Q: The target is a Wzt C-terminal domain-containing protein from the PVC group: MKIEVFALCDAATDNHGKLNILGTFDQIYSAKVPVVHPACAIAMRLRFDKMEEGVHKVNLQLVNPDGIPVFQPMEGEVHPRMGADVGSVAVNLILNFQHVKFDEYADYQINLAIDDVALAALPLRVRQMPSPRPA

The starting minibinder is: MSILYGFAMNEGNMKAILTARIPEEEAEHVEEMVRESLRRNGISEEDIEELDIEIEPEEDGYSRLKITVKRR

Structure prediction before any mutation:
Amino acid sequence: MKIEVFALCDAATDNHGKLNILGTFDQIYSAKVPVVHPACAIAMRLRFDKMEEGVHKVNLQLVNPDGIPVFQPMEGEVHPRMGADVGSVAVNLILNFQHVKFDEYADYQINLAIDDVALAALPLRVRQMPSPRPA
Amino acid sequence: MSILYGFAMNEGNMKAILTARIPEEEAEHVEEMVRESLRRNGISEEDIEELDIEIEPEEDGYSRLKITVKRR
Repeated sequence: MKIEVFALCDAATDNHGKLNILGTFDQIYSAKVPVVHPACAIAMRLRFDKMEEGVHKVNLQLVNPDGIPVFQPMEGEVHPRMGADVGSVAVNLILNFQHVKFDEYADYQINLAIDDVALAALPLRVRQMPSPRPA
Repeated sequence: MSILYGFAMNEGNMKAILTARIPEEEAEHVEEMVRESLRRNGISEEDIEELDIEIEPEEDGYSRLKITVKRR
């Protein structure tokens, strides 16, 4: 199994197997914490080989620096199926999140595990707004 | 409160099952939000072979959401 796309973005759609991704980002700036981010998406394309046809578990977590989830982790399954003449298949998966609350300025992490194996991570940095006034 | 909703899958070659815990008072809204998300991704009911949205109450004021989607 290979991860072909794994991105945090403003929005994503699937157009008949074409994954549309709008506005990838890795930082949130705020004057104060806690801050609520109103909406975002995680877009994925997972490639499974013929030998990997069947049920695969998907786990996605957004964690703070202590490894504590920011919200209830996503658990799921994908069931790639392939015809006799197909060597691999891609799965597009889009998760939409609303009202994600960040209690602290910190380096958060989005962790993806497939079949209980941690395979990828995305950074997400919540930062205080830069000062506009030089000393 | 954080709300997971909606997703899109490639045609015909897979089934997806997602589970999450949601506040009990959001249960009915989540079902409509999931259906609307599928429509925005160009997945009409005519394009769906299987859609099952299960919501089961849990003790602490939350419900367990399970979404099963398979496209034709």

Where do they meet?

A: Two binder strands pair with target strands, one at Asn96 and Gln98, the other from Glu75 to His79. The binder loop between them lies near target His16 and Ala90. All structures here are computed, and every binding verdict comes from a predicted score, not a measurement.

Q: What happens with arginine in place of both binder Ala8 and Met9?

A: Ala8 rests against target Asp14, while Met9 grazes target Asp14, Val91 and Asn92. The variant is about level by the score, and its pose is too uncertain to explain why. The starting design remains the template, the best so far.

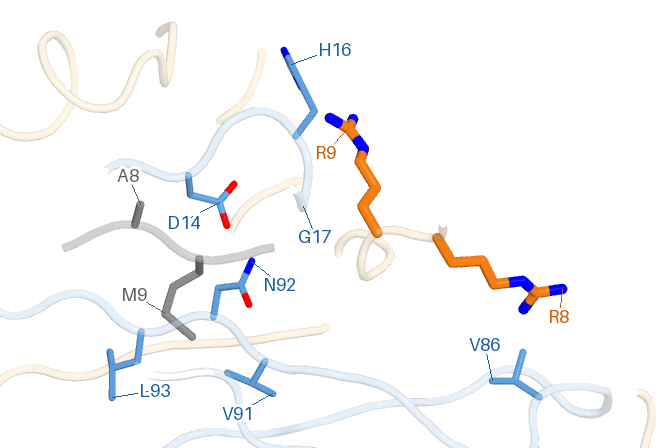
Arginines at binder positions 8 and 9, overlaid on the earlier pose near target Asp14 and Asn92, with old side chains gray, new ones orange and target residues blue. Here and below, any dashes link polar atoms that lie close in one sampled model; only those that persist from model to model count as bonds in the text.

Q: And tyrosine in place of Lys15?

A: Lys15 lies against target His79 and pairs with its backbone. Predicted binding is worse. No reliable pose emerges, but a rigid ring may fit there less easily than a flexible chain.

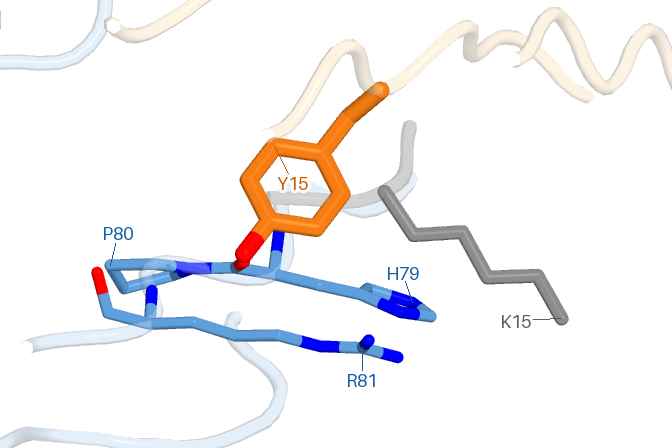
Tyrosine in place of Lys15, near target His79.

Q: Leucine in place of Asn10, with valine in place of Asn13?

A: Asn10 hydrogen-bonds to the backbone of target Ala90, and Asn13 brushes target His79 and Arg81. The pair is inferior by the score, with no dependable pose. Leucine's side chain cannot make that bond, though either substitution could be responsible.

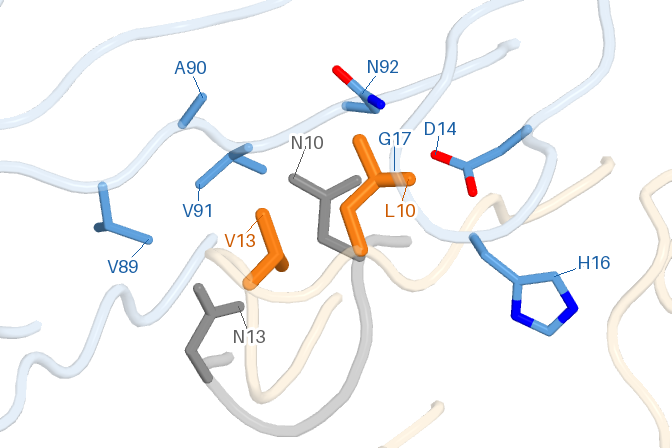
Binder Leu10 and Val13, overlaid on the earlier pose near target Ala90 and Val91.

Q: What about tyrosine in place of Asn13?

A: This alters only the light contact with target His79 and Arg81. Predicted binding is essentially unchanged, so the template stays. The ring's placement is uncertain.

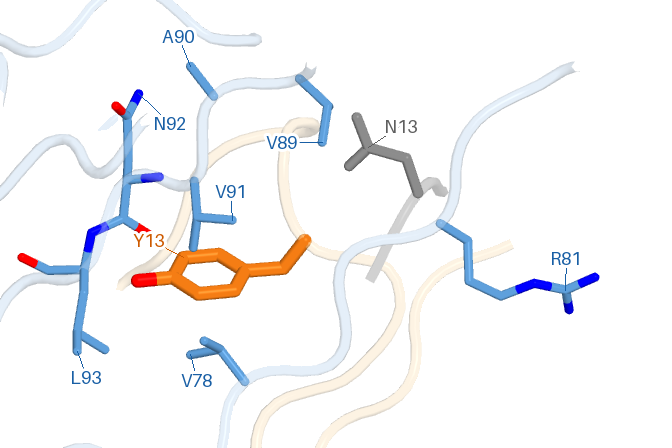
Tyrosine in place of Asn13, overlaid on the earlier pose near target Arg81 and Val91.

Q: Methionine in place of Ala8, plus tyrosine in place of Met14?

A: Ala8 meets target Asp14, and Met14 sits against target His79, Pro80 and Val91. This variant is predicted to bind worse. Both side chains grow, so crowding is possible, but there is no trustworthy pose to check.

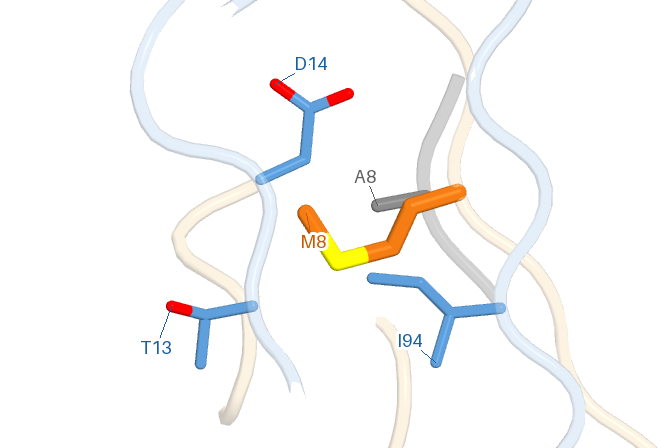
Methionine in place of Ala8, near target Asp14 and Ile94.

Q: Leucine in place of Gly6, and glycine in place of Met9?

A: Gly6 skims target Ile94, Leu95 and Asn96, and Met9 has only its glancing contacts. By the score, the result is inferior. The pose is unresolved; leucine might obstruct pairing, or the new glycine might loosen the strand.

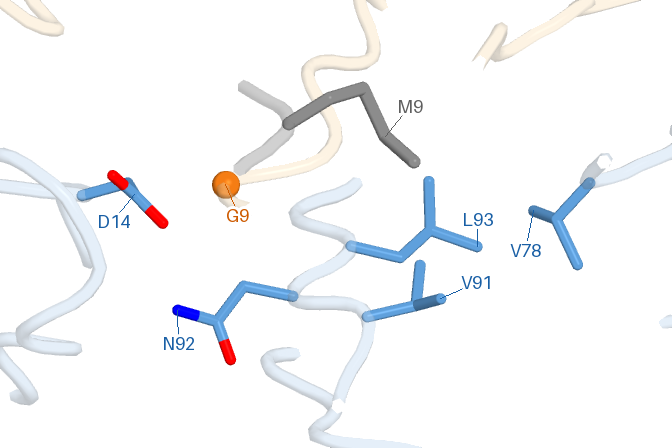
Glycine in place of Met9, overlaid on the earlier pose near target Val91 and Asn92.

Q: Glycine in place of Ile3, with arginine in place of Thr19?

A: Ile3 pairs with the backbone of target Gln98, and Thr19 bonds to that of target Glu75 through both backbone and side chain. The variant is predicted to bind better and becomes the template. Both backbone pairings survive, and binder Gly6, Ala8 and Asn10 now pair with target Asn96, Ile94 and Asn92. The longer pairing probably helps, though neither substitution can be credited alone.

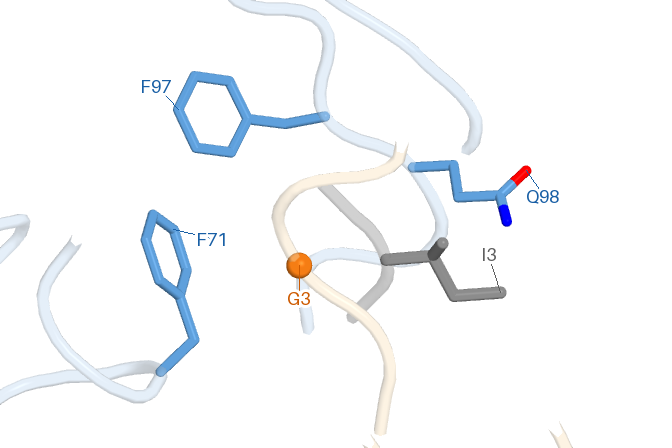
Glycine in place of Ile3, near target Phe97 and Gln98.

Q: Histidine in place of both Met9 and Asn10?

A: In this template, Met9 grazes target Asp14, Asn92 and Leu93, while Asn10 bonds to the target backbone at Ala90 and Asn92 and touches Val91. Predicted binding is far worse, with no settled pose. Histidine may be unable to reproduce the small amide's bonding geometry.

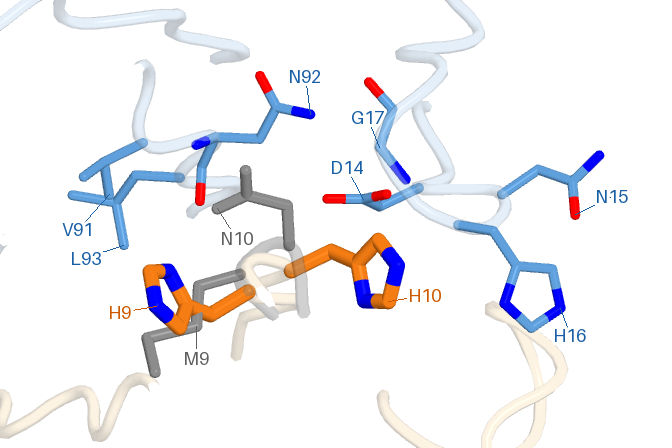
Histidines in place of Met9 and Asn10, near target Val91 and Asn92.

Q: Valine in place of Asn41?

A: This helix residue pairs with the backbone of target Asp14, touches target Ile94 and hydrogen-bonds to target Asn96. Valine is inferior by the score. Its contacts are uncertain, but losing the polar amide is a plausible cost.

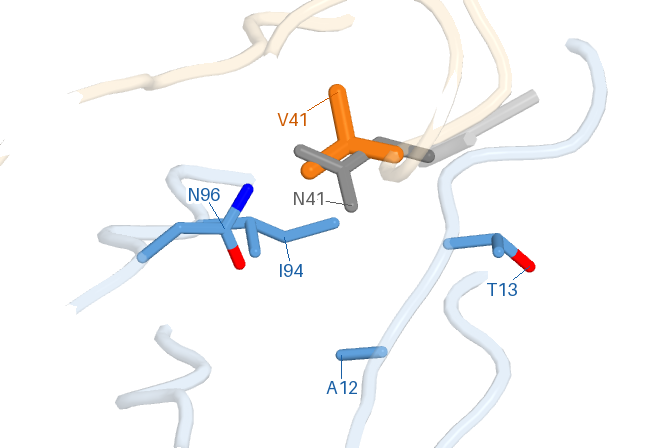
Valine in place of Asn41, near target Ile94 and Asn96.

Q: Tryptophan in place of Phe7, and serine in place of Arg40?

A: Phe7 leans on target Leu95, and Arg40 just reaches target Thr13. The score hardly moves, so the template stays. Trp7 pairs with the backbone of target Ile94, and Ser40 makes only faint contacts. Binder Gly6 and Ala8 lose their pairing, so gains and losses may cancel.

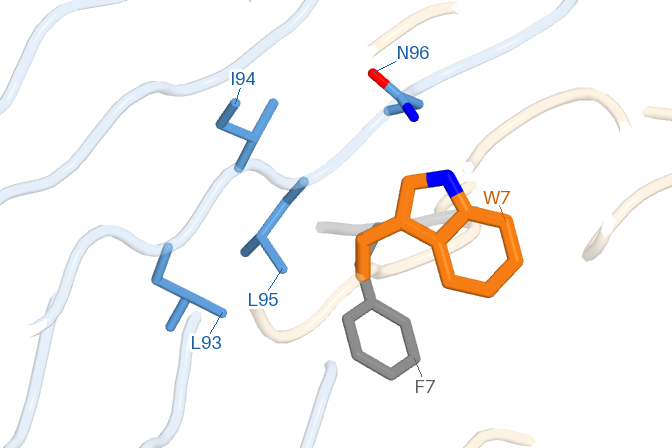
Tryptophan in place of Phe7, near target Ile94 and Leu95.

Q: Tyrosine in place of Asn10?

A: Asn10 holds the target backbone at Ala90 and Asn92. This variant is far inferior by the score and cannot be placed reliably. As a lone substitution, it suggests that the position needs a compact hydrogen-bonding side chain.

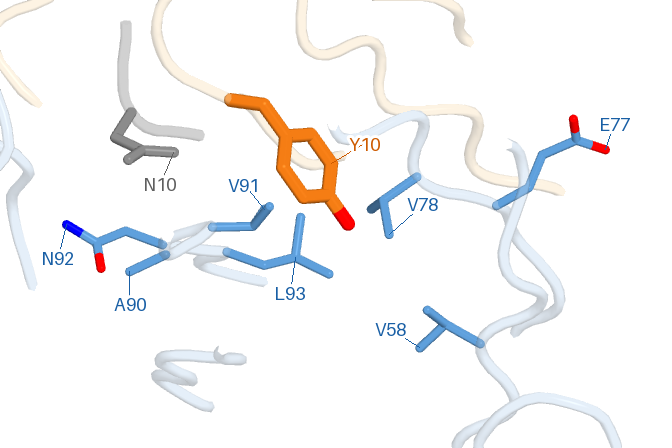
Tyrosine in place of Asn10, overlaid on the earlier pose near target Ala90 and Asn92.

Q: Isoleucine in place of Met33, with serine in place of Gly42?

A: Met33 brushes target Gln98, and Gly42 skims target Thr13 and Asp14. Predicted binding is similar, and neither is kept. Ile33 makes no consistent contact, while Ser42 bonds to target Asn15 and touches target His16. Binder Asn10 loses its backbone pairing, perhaps offsetting that gain.

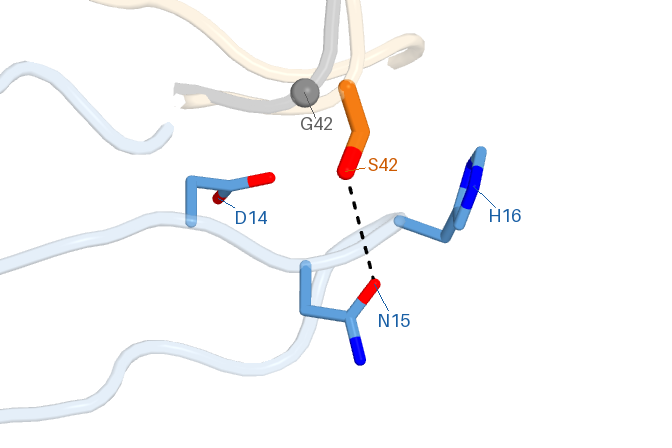
Serine in place of Gly42 near target Asn15 and His16, with the old binder overlaid on the new pose.

Q: Serine in place of Asn13, and valine in place of Ile17?

A: Asn13 now rests on target Arg81, and Ile17 touches and pairs with target Glu77. Superior by the score, this becomes the template. Val17 keeps the same contacts, while Ser13 bonds to the backbone of target His79 and meets target Val91. The loop may sit more snugly, although the two effects are not separated.

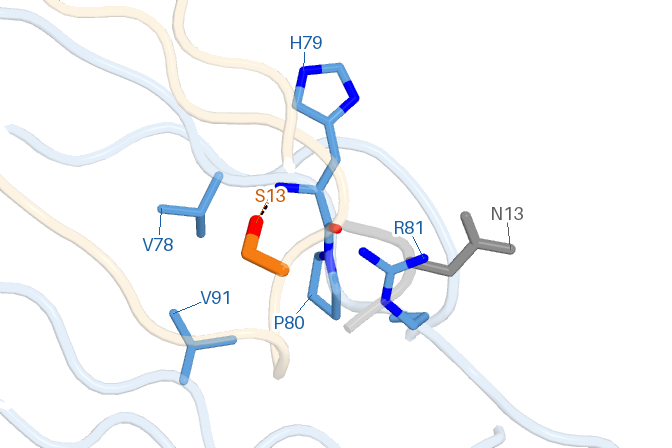
Serine in place of Asn13 near target His79 and Val91, with the old binder overlaid on the new pose.

Q: Threonine in place of Met14?

A: Here Met14 pairs with target His79 and lies against target Arg81. Threonine is predicted to bind better and is carried forward. It keeps both contacts and adds a hydroxyl bond to the His79 backbone, a likely reason for the gain. Elsewhere, binder Glu11 and Glu26 gain bonds to target His16 and His99, while binder Asn41 loses its backbone pairing.

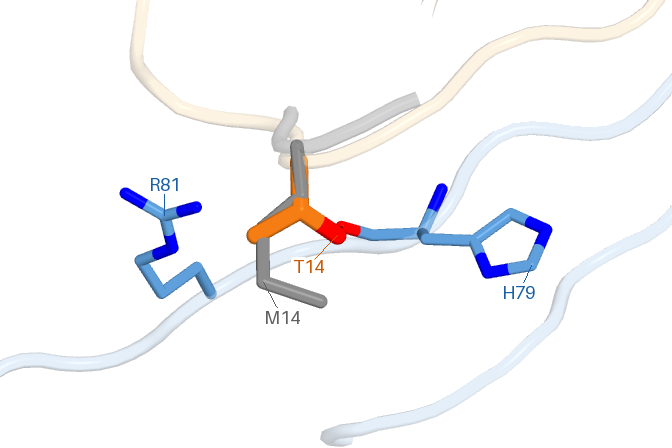
Threonine in place of Met14, near target His79 and Arg81.

Q: Tyrosine in place of Leu4, plus asparagine in place of Lys15?

A: Leu4 nestles against target Leu95 and Phe97, and Lys15 against target His79. The variant is predicted to bind far worse, and its pose is unclear. Tyrosine may crowd the hydrophobic patch, or asparagine may be too short to cover the histidine.

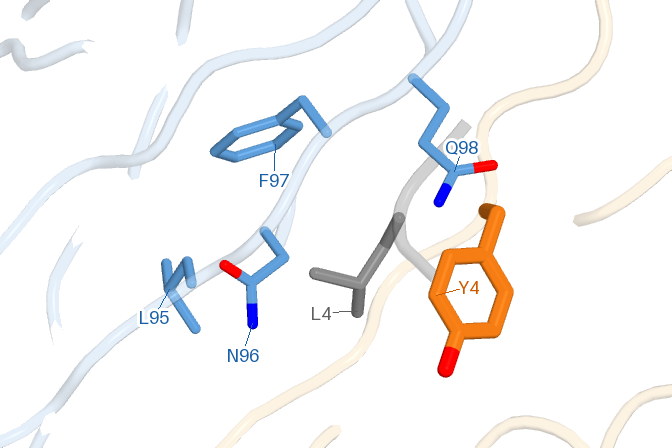
Tyrosine in place of Leu4, near target Leu95 and Phe97.

Q: Valine in place of Ser13?

A: Ser13 bonds to the backbone of target His79 and touches target Val91. Valine is superior by the score and joins the template. It gives up the bond but keeps the Val91 contact, which probably suits a nonpolar partner. Binder Glu11 also gains contacts with target His16 and Arg81. This hints that Leu10 was the liability when paired with Val13 earlier, though the template differed.

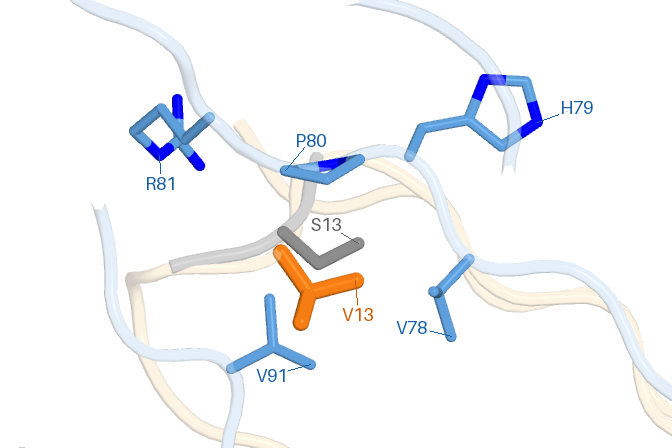
Valine in place of Ser13, near target His79 and Val91.

Q: Glycine in place of Val13?

A: Val13 sits against target Val91. The variant is far inferior by the score. Glycine only grazes that surface, and binder Thr14 loses its side-chain bond, although binder Asn41 gains contacts. Lost packing and a floppier loop are likely causes.

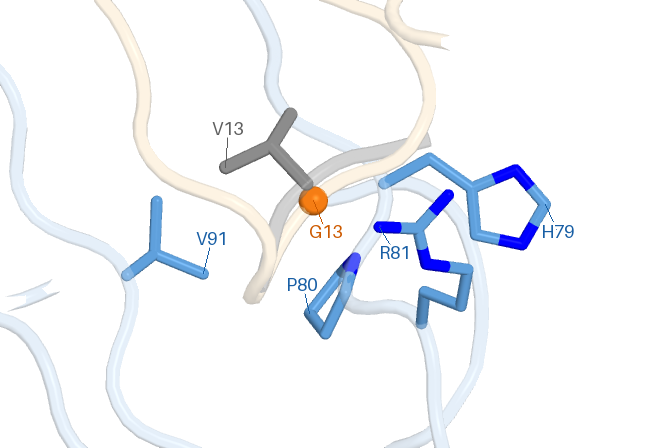
Glycine in place of Val13, near target Pro80 and Val91.

Q: Isoleucine in place of Leu4, with alanine in place of Gly6?

A: Leu4 contacts target Leu95 and Phe97, and Gly6 pairs with target Asn96. Binding is predicted to be far worse. Those contacts persist, and Ile4 also reaches target Met74, but binder Tyr5 loses packing against target Asn96 and Phe97, as does binder Phe7 against target Leu93. Extra bulk near the backbone, from either substitution, may shift the strand.

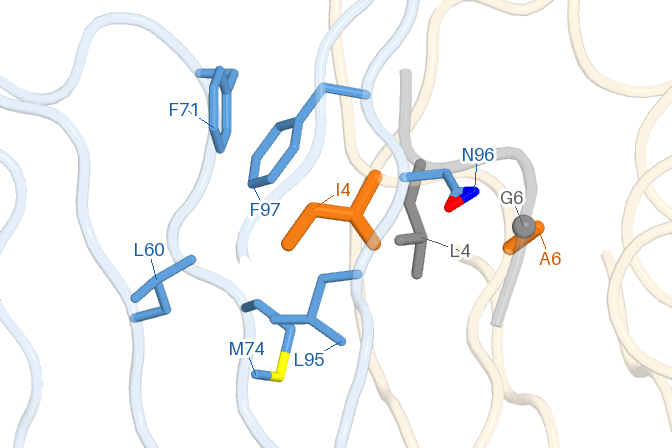
Isoleucine in place of Leu4 and alanine in place of Gly6, near target Leu95, Asn96 and Phe97.

Q: Which design ranks highest overall?

A: The one carrying Gly3, Val13, Thr14, Val17 and Arg19, which has a confidently modelled interface and is predicted to bind far better than the start: MSGLYGFAMNEGVTKAVLRARIPEEEAEHVEEMVRESLRRNGISEEDIEELDIEIEPEEDGYSRLKITVKRR

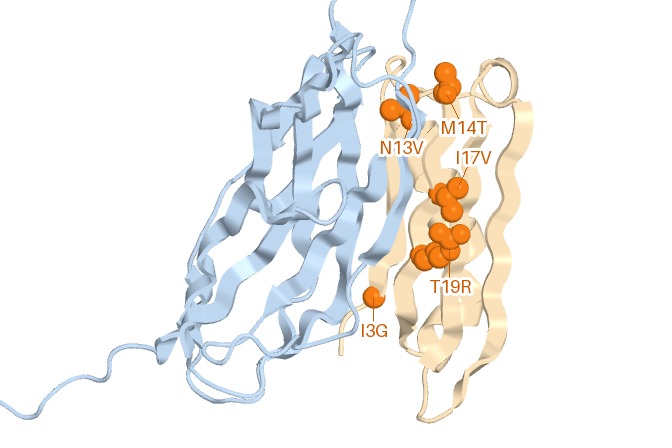
The final complex, with the target pale blue, the binder pale orange and side chains that differ from the start as orange spheres.

Q: What does this target want from a binder?

A: The predictions favor extensive backbone pairing along two target edges, Asn92 to Gln98 and Glu75 to Arg81. Hydrophobic binder residues Leu4, Phe7 and Leu18 cover target Met74, Leu93, Leu95 and Phe97.

Around the binder's loop, they favor a small amide at position 10, a compact nonpolar side chain at 13 against target Val91, and a hydroxyl at 14 for the backbone of target His79. Binder Lys15 and Asn41 are worth retaining, while Gly3, Val17 and Arg19 have support only from paired substitutions.

They disfavor rings at binder position 10, glycine at 13, tyrosine at 15 and valine at 41. Changing Leu4 or enlarging Gly6 also looks risky, though that evidence comes only from double substitutions.